A glutamate on one of the target's helices sat at the heart of this site, approached by both chains of an antibody Fv and surrounded by other acidic residues. The target was a phosphopantetheine-binding protein from Verrucomicrobium, possibly just one domain of it.

Target sequence: MSLDSVELVLEVEKEFDIFVSDEDASKIFTVGNFRDLIVRSLQEKGMNPNEGEVMQKLRAIVVEQIGVSPDEVTPEADFVRDLGLD

Starting Fv: VH: QVQLVETGGGLVQPGGSLRLSCEASEINFSNSLMTWVRQAPGKGLEWVSLIKTSGSTFLSDSLKGRFTVSRDNSKNTMNLEMNSLRAGDTAVYYCARADVLGGNIFDVWGQGTTVTVSS VL: AIQLTQSPSSLSASVGDRVTITCQATHDIRKRLNWYQQKPGKAPKLLIYDASKLHTGVPSRFSGSGFGTTFTFTISSLQPEDIATYFCHQRYKKILIFGPGTKVEIK

Co-folded model of the target and the binder:
Amino acid sequence: MSLDSVELVLEVEKEFDIFVSDEDASKIFTVGNFRDLIVRSLQEKGMNPNEGEVMQKLRAIVVEQIGVSPDEVTPEADFVRDLGLD
Amino acid sequence: QVQLVETGGGLVQPGGSLRLSCEASEINFSNSLMTWVRQAPGKGLEWVSLIKTSGSTFLSDSLKGRFTVSRDNSKNTMNLEMNSLRAGDTAVYYCARADVLGGNIFDVWGQGTTVTVSS
Amino acid sequence: AIQLTQSPSSLSASVGDRVTITCQATHDIRKRLNWYQQKPGKAPKLLIYDASKLHTGVPSRFSGSGFGTTFTFTISSLQPEDIATYFCHQRYKKILIFGPGTKVEIK
Repeated sequence: MSLDSVELVLEVEKEFDIFVSDEDASKIFTVGNFRDLIVRSLQEKGMNPNEGEVMQKLRAIVVEQIGVSPDEVTPEADFVRDLGLD
Repeated sequence: QVQLVETGGGLVQPGGSLRLSCEASEINFSNSLMTWVRQAPGKGLEWVSLIKTSGSTFLSDSLKGRFTVSRDNSKNTMNLEMNSLRAGDTAVYYCARADVLGGNIFDVWGQGTTVTVSS
Repeated sequence: AIQLTQSPSSLSASVGDRVTITCQATHDIRKRLNWYQQKPGKAPKLLIYDASKLHTGVPSRFSGSGFGTTFTFTISSLQPEDIATYFCHQRYKKILIFGPGTKVEIK
């Protein structure tokens, strides 16, 4: 797990006040996978998250962390293959 | 409308220290990715440091151990502490910002503050 | 190491001429390339982002193109106020990388 990947997960945990287990992290390949995990984690806390707002916040974190353009951060974008996260 | 202003430049002897400040107005500073970039006389642009909205910092490898960057979101400021200054640090120092929603687009720059390291 | 190069290092052209500057990256950066203008004694000003998108308020005579490793910046009709140095720029992970610049002068 690269330093950039660890930092990305830590920023998401901080932004959404959630915990991302190593098992869950191992299943995240696309931005949409991460969005869905965040939504599930918030629902498990009894919240009613707006998926669009989660996606907007996740996109901002990804853009700041990796330095890609916002329009590259789609639900289908692969963190490694498409966005260059090592 | 949106402005960044650098201050703290001046003449300093080799081995000396300076603290530069970048003050922002009319921007959402807390959502801004901030950078210091310097330009020696007659030379190109050289990246100095980057500081994320969270306060996490990155410095050019050649400057680690001598320079420290920080931000205070409550004051809309970014600072650059420069220690052990050398002649090669003589430059105009610019601050610039990118809105995190805009990617790596540093669209607002200050006018710069001049640091001269001379004995 | 990741670097940007530019060609030419300088040029002189007449008012109305088409001016073209090339930037090369050492690895594939897709569209992640910006262009800045710096007039003498002034701070850099963003002109083009994401290889080809004009920043707000930038005259349409400025344009950019490219993808991958080779990028082109064009001034379709050089004006006297376009005397400046032009830099390509990209972010690679945590660092910012600038090309060496191309100085544009009027004959």

Numbering runs sequentially along each chain rather than by an antibody scheme. Binder residues are marked VH or VL, and unmarked residues are the target's, including that central glutamate, E64. All structures were modeled, and every verdict on binding is a prediction from the modeled interface, not a measurement.

## Candidate 1: a CDR-L1 lysine

VL K31->N was predicted to be strongly deleterious relative to the starting design. The lysine had formed a salt bridge with D71 and rested against E72. The variant could not be placed reliably on the target, so its contacts were unknown, but a short, neutral asparagine was probably a poor match for these acidic neighbors.

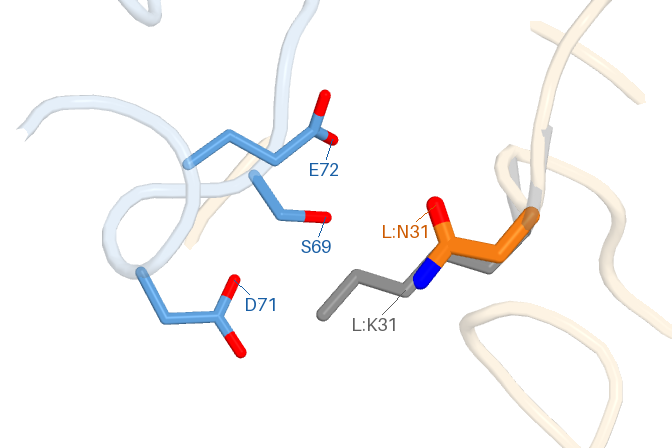
VL K31->N near S69, D71 and E72, with the old side chain in gray, the new one in orange and target residues in blue. Dashes in these pictures mark polar contacts in a single prediction; the description keeps to bonds found in a majority of the models.

## Candidate 2: arginine in CDR-H2

The substitution VH K52->R was predicted to be neutral. Lysine had paired with E11, leaned on E64 and hydrogen-bonded to Q65. Arginine switched its salt bridge to E7, kept the E64 contact and engaged Q65 more extensively, while VH N104 lost its hold on G67. Gains and losses apparently canceled, and the starting design was retained.

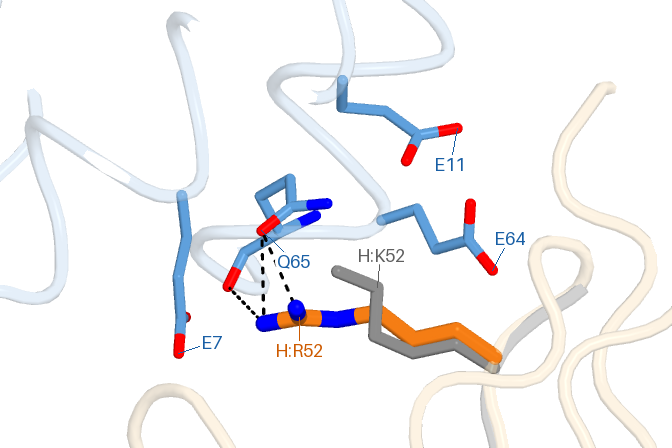
VH K52->R among E7, E11, E64 and Q65.

## Candidate 3: changes in two VH loops

Together, VH T53->I + VH G102->R were predicted to be deleterious. The threonine had nestled against E64, hydrogen-bonding through both backbone and side chain, whereas the glycine only grazed P70. No dependable pose emerged. Isoleucine lacks the hydroxyl that suited the glutamate, a plausible cost, but the effects of the two substitutions could not be separated.

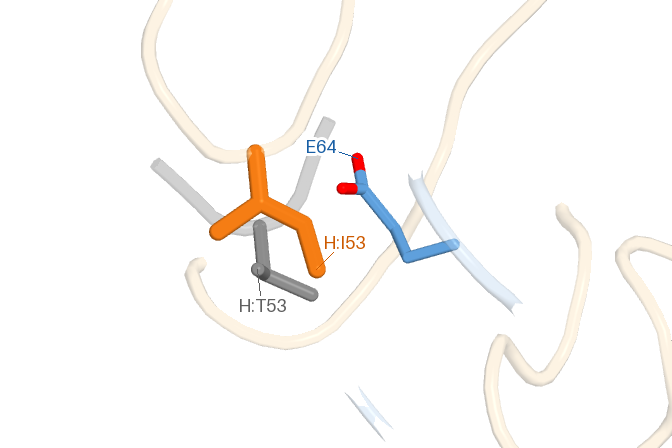
VH T53->I beside E64.

## Candidate 4: leucine in CDR-H3

On its own, VH G102->L was predicted to be neutral. Like the glycine, leucine merely brushed P70, suggesting that there was room for a side chain here but little for it to grip. The starting design remained the best design so far.

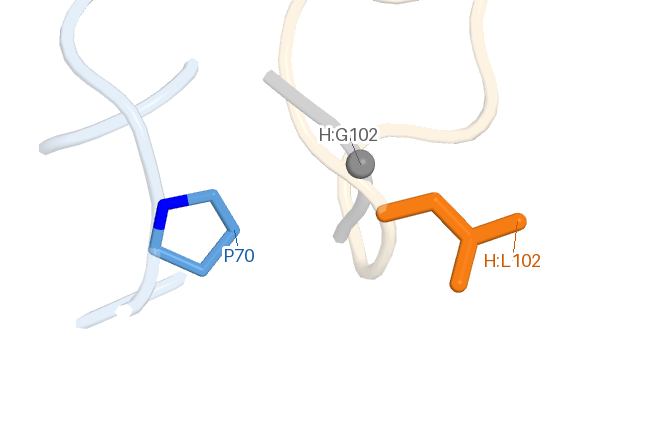
VH G102->L near P70.

## Candidate 5: neighboring glycines

VH G102->T + VH G103->L was predicted to be beneficial and became the best design so far. Both new residues made only glancing contact with P70, and position 103 gave up its faint contacts with V63 and V68. The clearer change was next door, where VH N104 left G67 to lie against V63 and hydrogen-bond to its backbone.

Replacing flexible glycines may have reshaped or steadied the loop, although neither substitution could be credited alone. Both were carried into every later candidate.

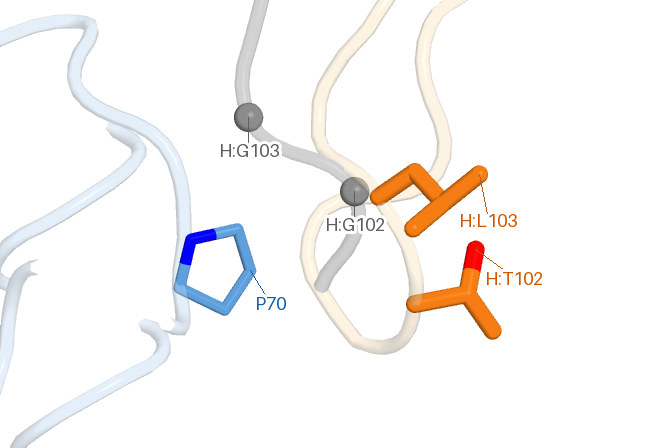
VH G102->T + VH G103->L near P70, with the old binder laid onto the new pose.

## Candidate 6: serine in CDR-H2

Small as it was, VH T53->S was predicted to be strongly deleterious. Serine preserved the hydrogen bonds to E64 but lost the close packing against it. Threonine's extra methyl group may have filled space and oriented the hydroxyl, though that modest difference did not fully explain so large a drop.

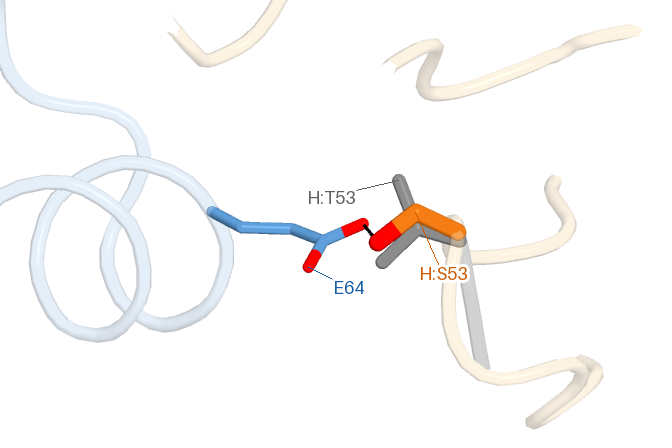
VH T53->S beside E64.

## Candidate 7: histidine and leucine

The pair VH K52->H + VH N104->L was predicted to be strongly deleterious. Lysine had linked E11, E64 and Q65, and asparagine had hydrogen-bonded to the backbone of V63 and V68. The variant's placement was too uncertain to read. Histidine is shorter than lysine and mostly uncharged, and a leucine side chain cannot hydrogen-bond, so either could have been responsible.

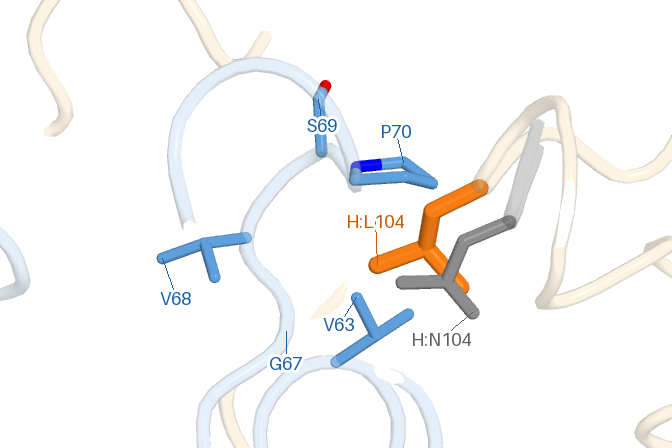
VH N104->L near V63, G67, V68, S69 and P70.

## Candidate 8: asparagine and phenylalanine

For VH S54->N + VH N104->F, the change was predicted to be strongly deleterious, and no trustworthy pose was found. The serine had only skimmed E11 and K14, while the asparagine had bonded to the target's backbone. That made the loss of its amide the likelier cause, though the pairing left this unproven.

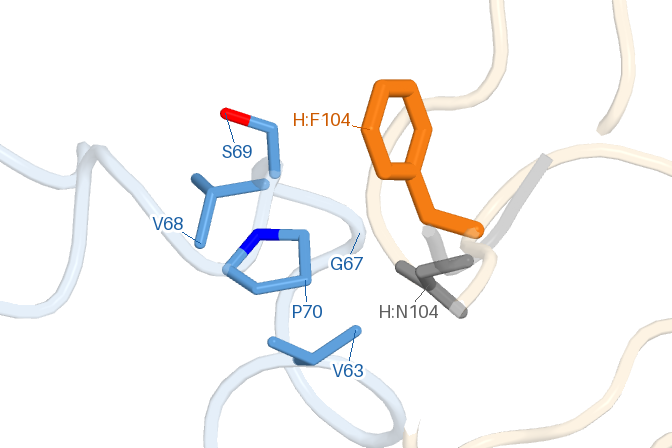
VH N104->F near V63, G67, V68, S69 and P70.

## Candidate 9: adjacent CDR-H2 residues

Combining VH K52->R + VH T53->S was predicted to be deleterious. Arginine contacted E64 and Q65, but lost the E11 salt bridge without gaining one to E7. Serine again kept the hydrogen bonds to E64 without threonine's snug fit. The penalty was smaller than for serine alone, for reasons the contacts did not reveal.

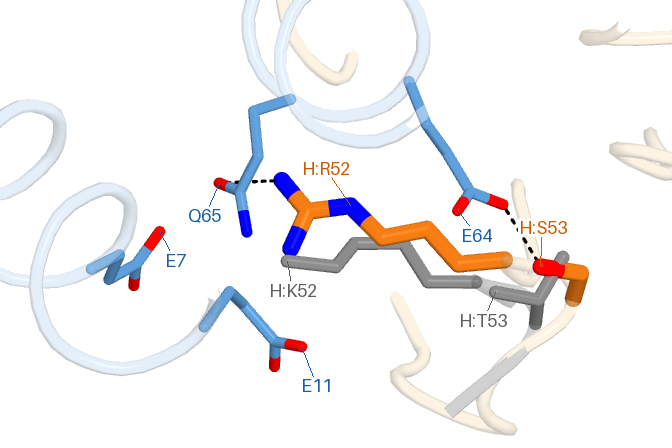
VH K52->R + VH T53->S among E7, E11, E64 and Q65.

## Candidate 10: tyrosine in CDR-L3

VL R91->Y was predicted to be strongly deleterious. Arginine had hydrogen-bonded to the E64 backbone and lain across G67, and with tyrosine the complex could not be modeled with confidence. A rigid, uncharged ring probably could not copy the way a long, flexible cation reached the end of this helix.

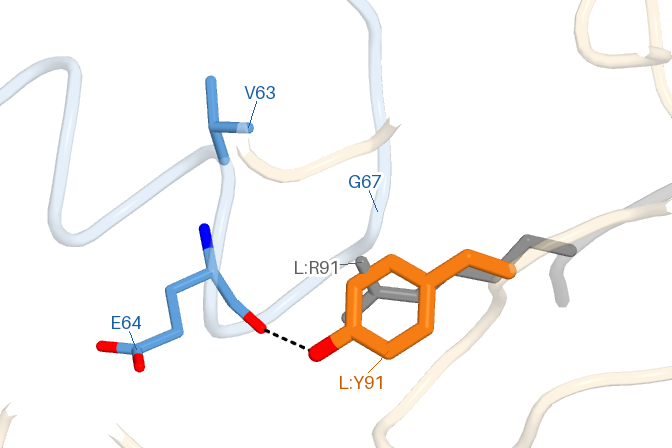
VL R91->Y near V63, E64 and G67.

## Candidate 11: phenylalanine in CDR-L3

At the same position, VL R91->F was also predicted to be strongly deleterious, with no reliable pose. Phenylalanine has no side-chain donor for the E64 backbone. Since rings with and without a hydroxyl fared alike, arginine's shape or charge seemed to matter.

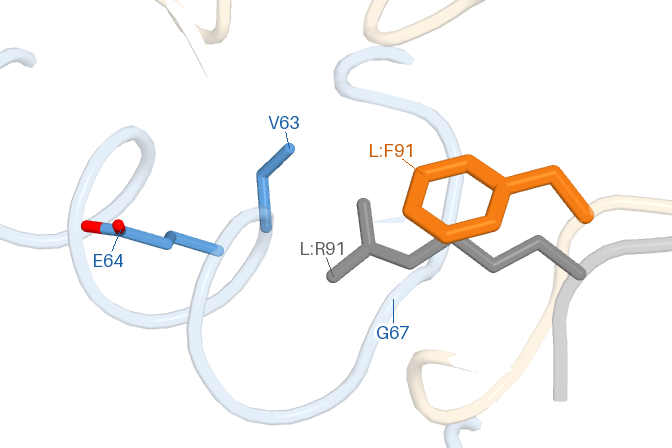
VL R91->F near V63, E64 and G67.

## Candidate 12: glutamine in CDR-L1

The substitution VL R32->Q was predicted to be deleterious. Arginine had combined a salt bridge to E72, a hydrogen bond to the D82 backbone and packing against V68. Glutamine made only slight contact with V68 and L83.

Nearby, VL K31 switched its salt bridge from D71 to E72, VL R30 settled against D82, and VL D50 came close to the like-charged E72. The loop appeared to be left short of positive charge for this acidic patch.

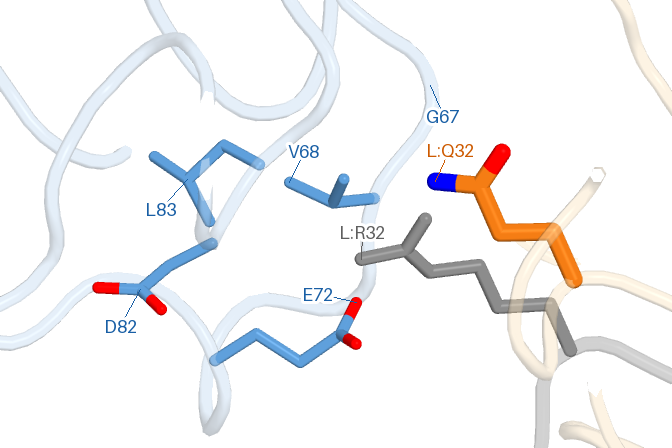
VL R32->Q near G67, V68, E72, D82 and L83.

## Candidate 13: prolines in CDR-L1

With VL K31->P + VL R32->P, the result was predicted to be deleterious. The salt bridges these positions had made to D71 and E72 disappeared, along with the hydrogen bond to D82, and the prolines scarcely reached G67 and V68. VL D50 also lost its hydrogen bond to S69. Lost charge and a constrained backbone could both have contributed. Why this cost less than VL K31->N had in the starting design was unclear.

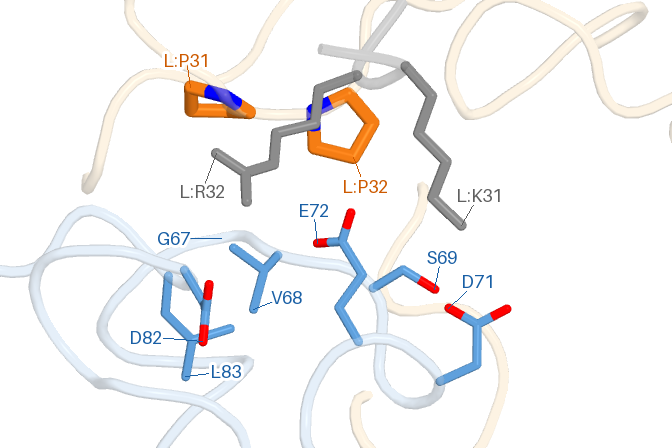
VL K31->P + VL R32->P near G67, V68, S69, D71, E72, D82 and L83.

## Candidate 14: tryptophan in CDR-H3

VH N104->W was predicted to be strongly deleterious and yielded no credible pose. Here the position was changed alone, trading the compact amide that bonded to the V63 and V68 backbone for a bulky indole. In line with the leucine and phenylalanine variants, the spot seemed to call for a small polar group.

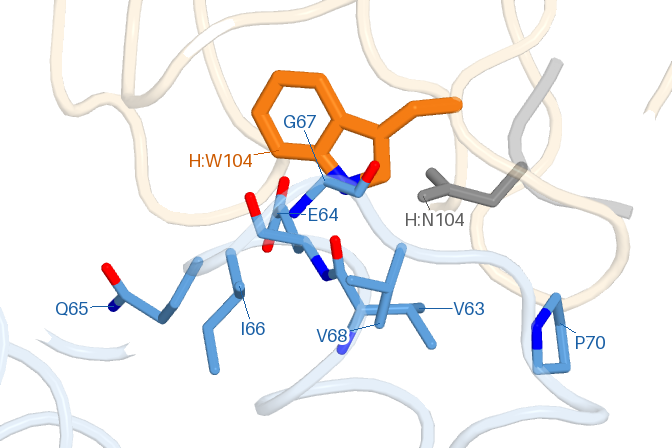
VH N104->W near target residues V63 through V68 and P70, with the variant laid onto the earlier design's pose.

## Candidate 15: tyrosine in CDR-H2

VH F58->Y was predicted to be beneficial and was kept. Phenylalanine had made no consistent contact with the target, whereas tyrosine hydrogen-bonded to E7. VL K94 also gained a hydrogen bond to the Q65 backbone. The added hydroxyl probably let an already well-placed ring reach a carboxylate.

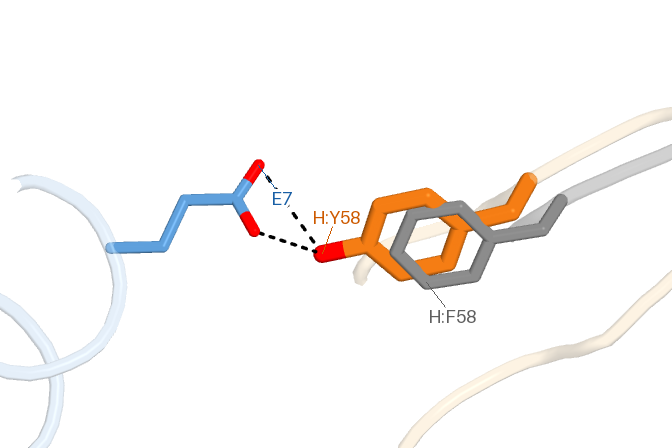
VH F58->Y beside E7.

## What the predictions favored

The best design overall carried VH F58->Y + VH G102->T + VH G103->L. It was predicted to be a large improvement on the start, although confidence in its modeled interface was only moderate.

Final Fv: VH: QVQLVETGGGLVQPGGSLRLSCEASEINFSNSLMTWVRQAPGKGLEWVSLIKTSGSTYLSDSLKGRFTVSRDNSKNTMNLEMNSLRAGDTAVYYCARADVLTLNIFDVWGQGTTVTVSS VL: AIQLTQSPSSLSASVGDRVTITCQATHDIRKRLNWYQQKPGKAPKLLIYDASKLHTGVPSRFSGSGFGTTFTFTISSLQPEDIATYFCHQRYKKILIFGPGTKVEIK

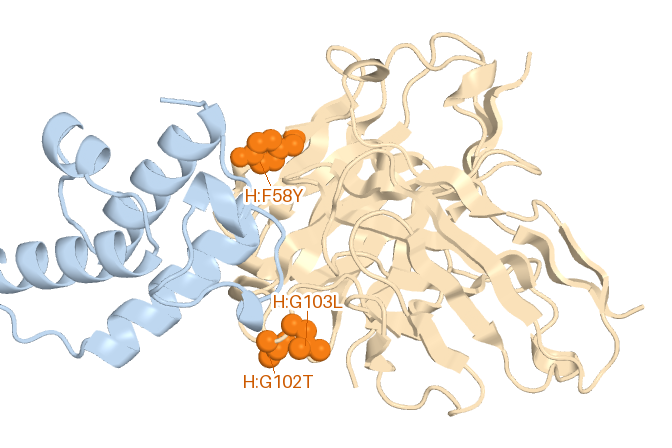
The final complex, with the target in pale blue, the binder in pale orange and side chains that differ from the start as orange spheres.

The predictions favored long, positive side chains facing the acidic surface: VL K31 and VL R32 at D71 and E72, and lysine at VH 52 near E11, where arginine alone was tolerated in the starting design. VL K53 paired with D71, VL K93 with D4 and D86, and VL K94 with D4 and E7, though none of these three was varied.

Around E64, they favored precisely fitting hydrogen-bond donors: threonine at VH 53, arginine at VL 91 and asparagine at VH 104, with tyrosine at VH 58 reaching E7. Threonine and leucine at VH 102 and 103 helped as a pair, apparently through loop shape. They disfavored removing the positive charges at VL 31 and 32, trimming VH T53 to serine, and putting bulky hydrophobic residues at VL 91 or VH 104, where the target offered its backbone for hydrogen bonding.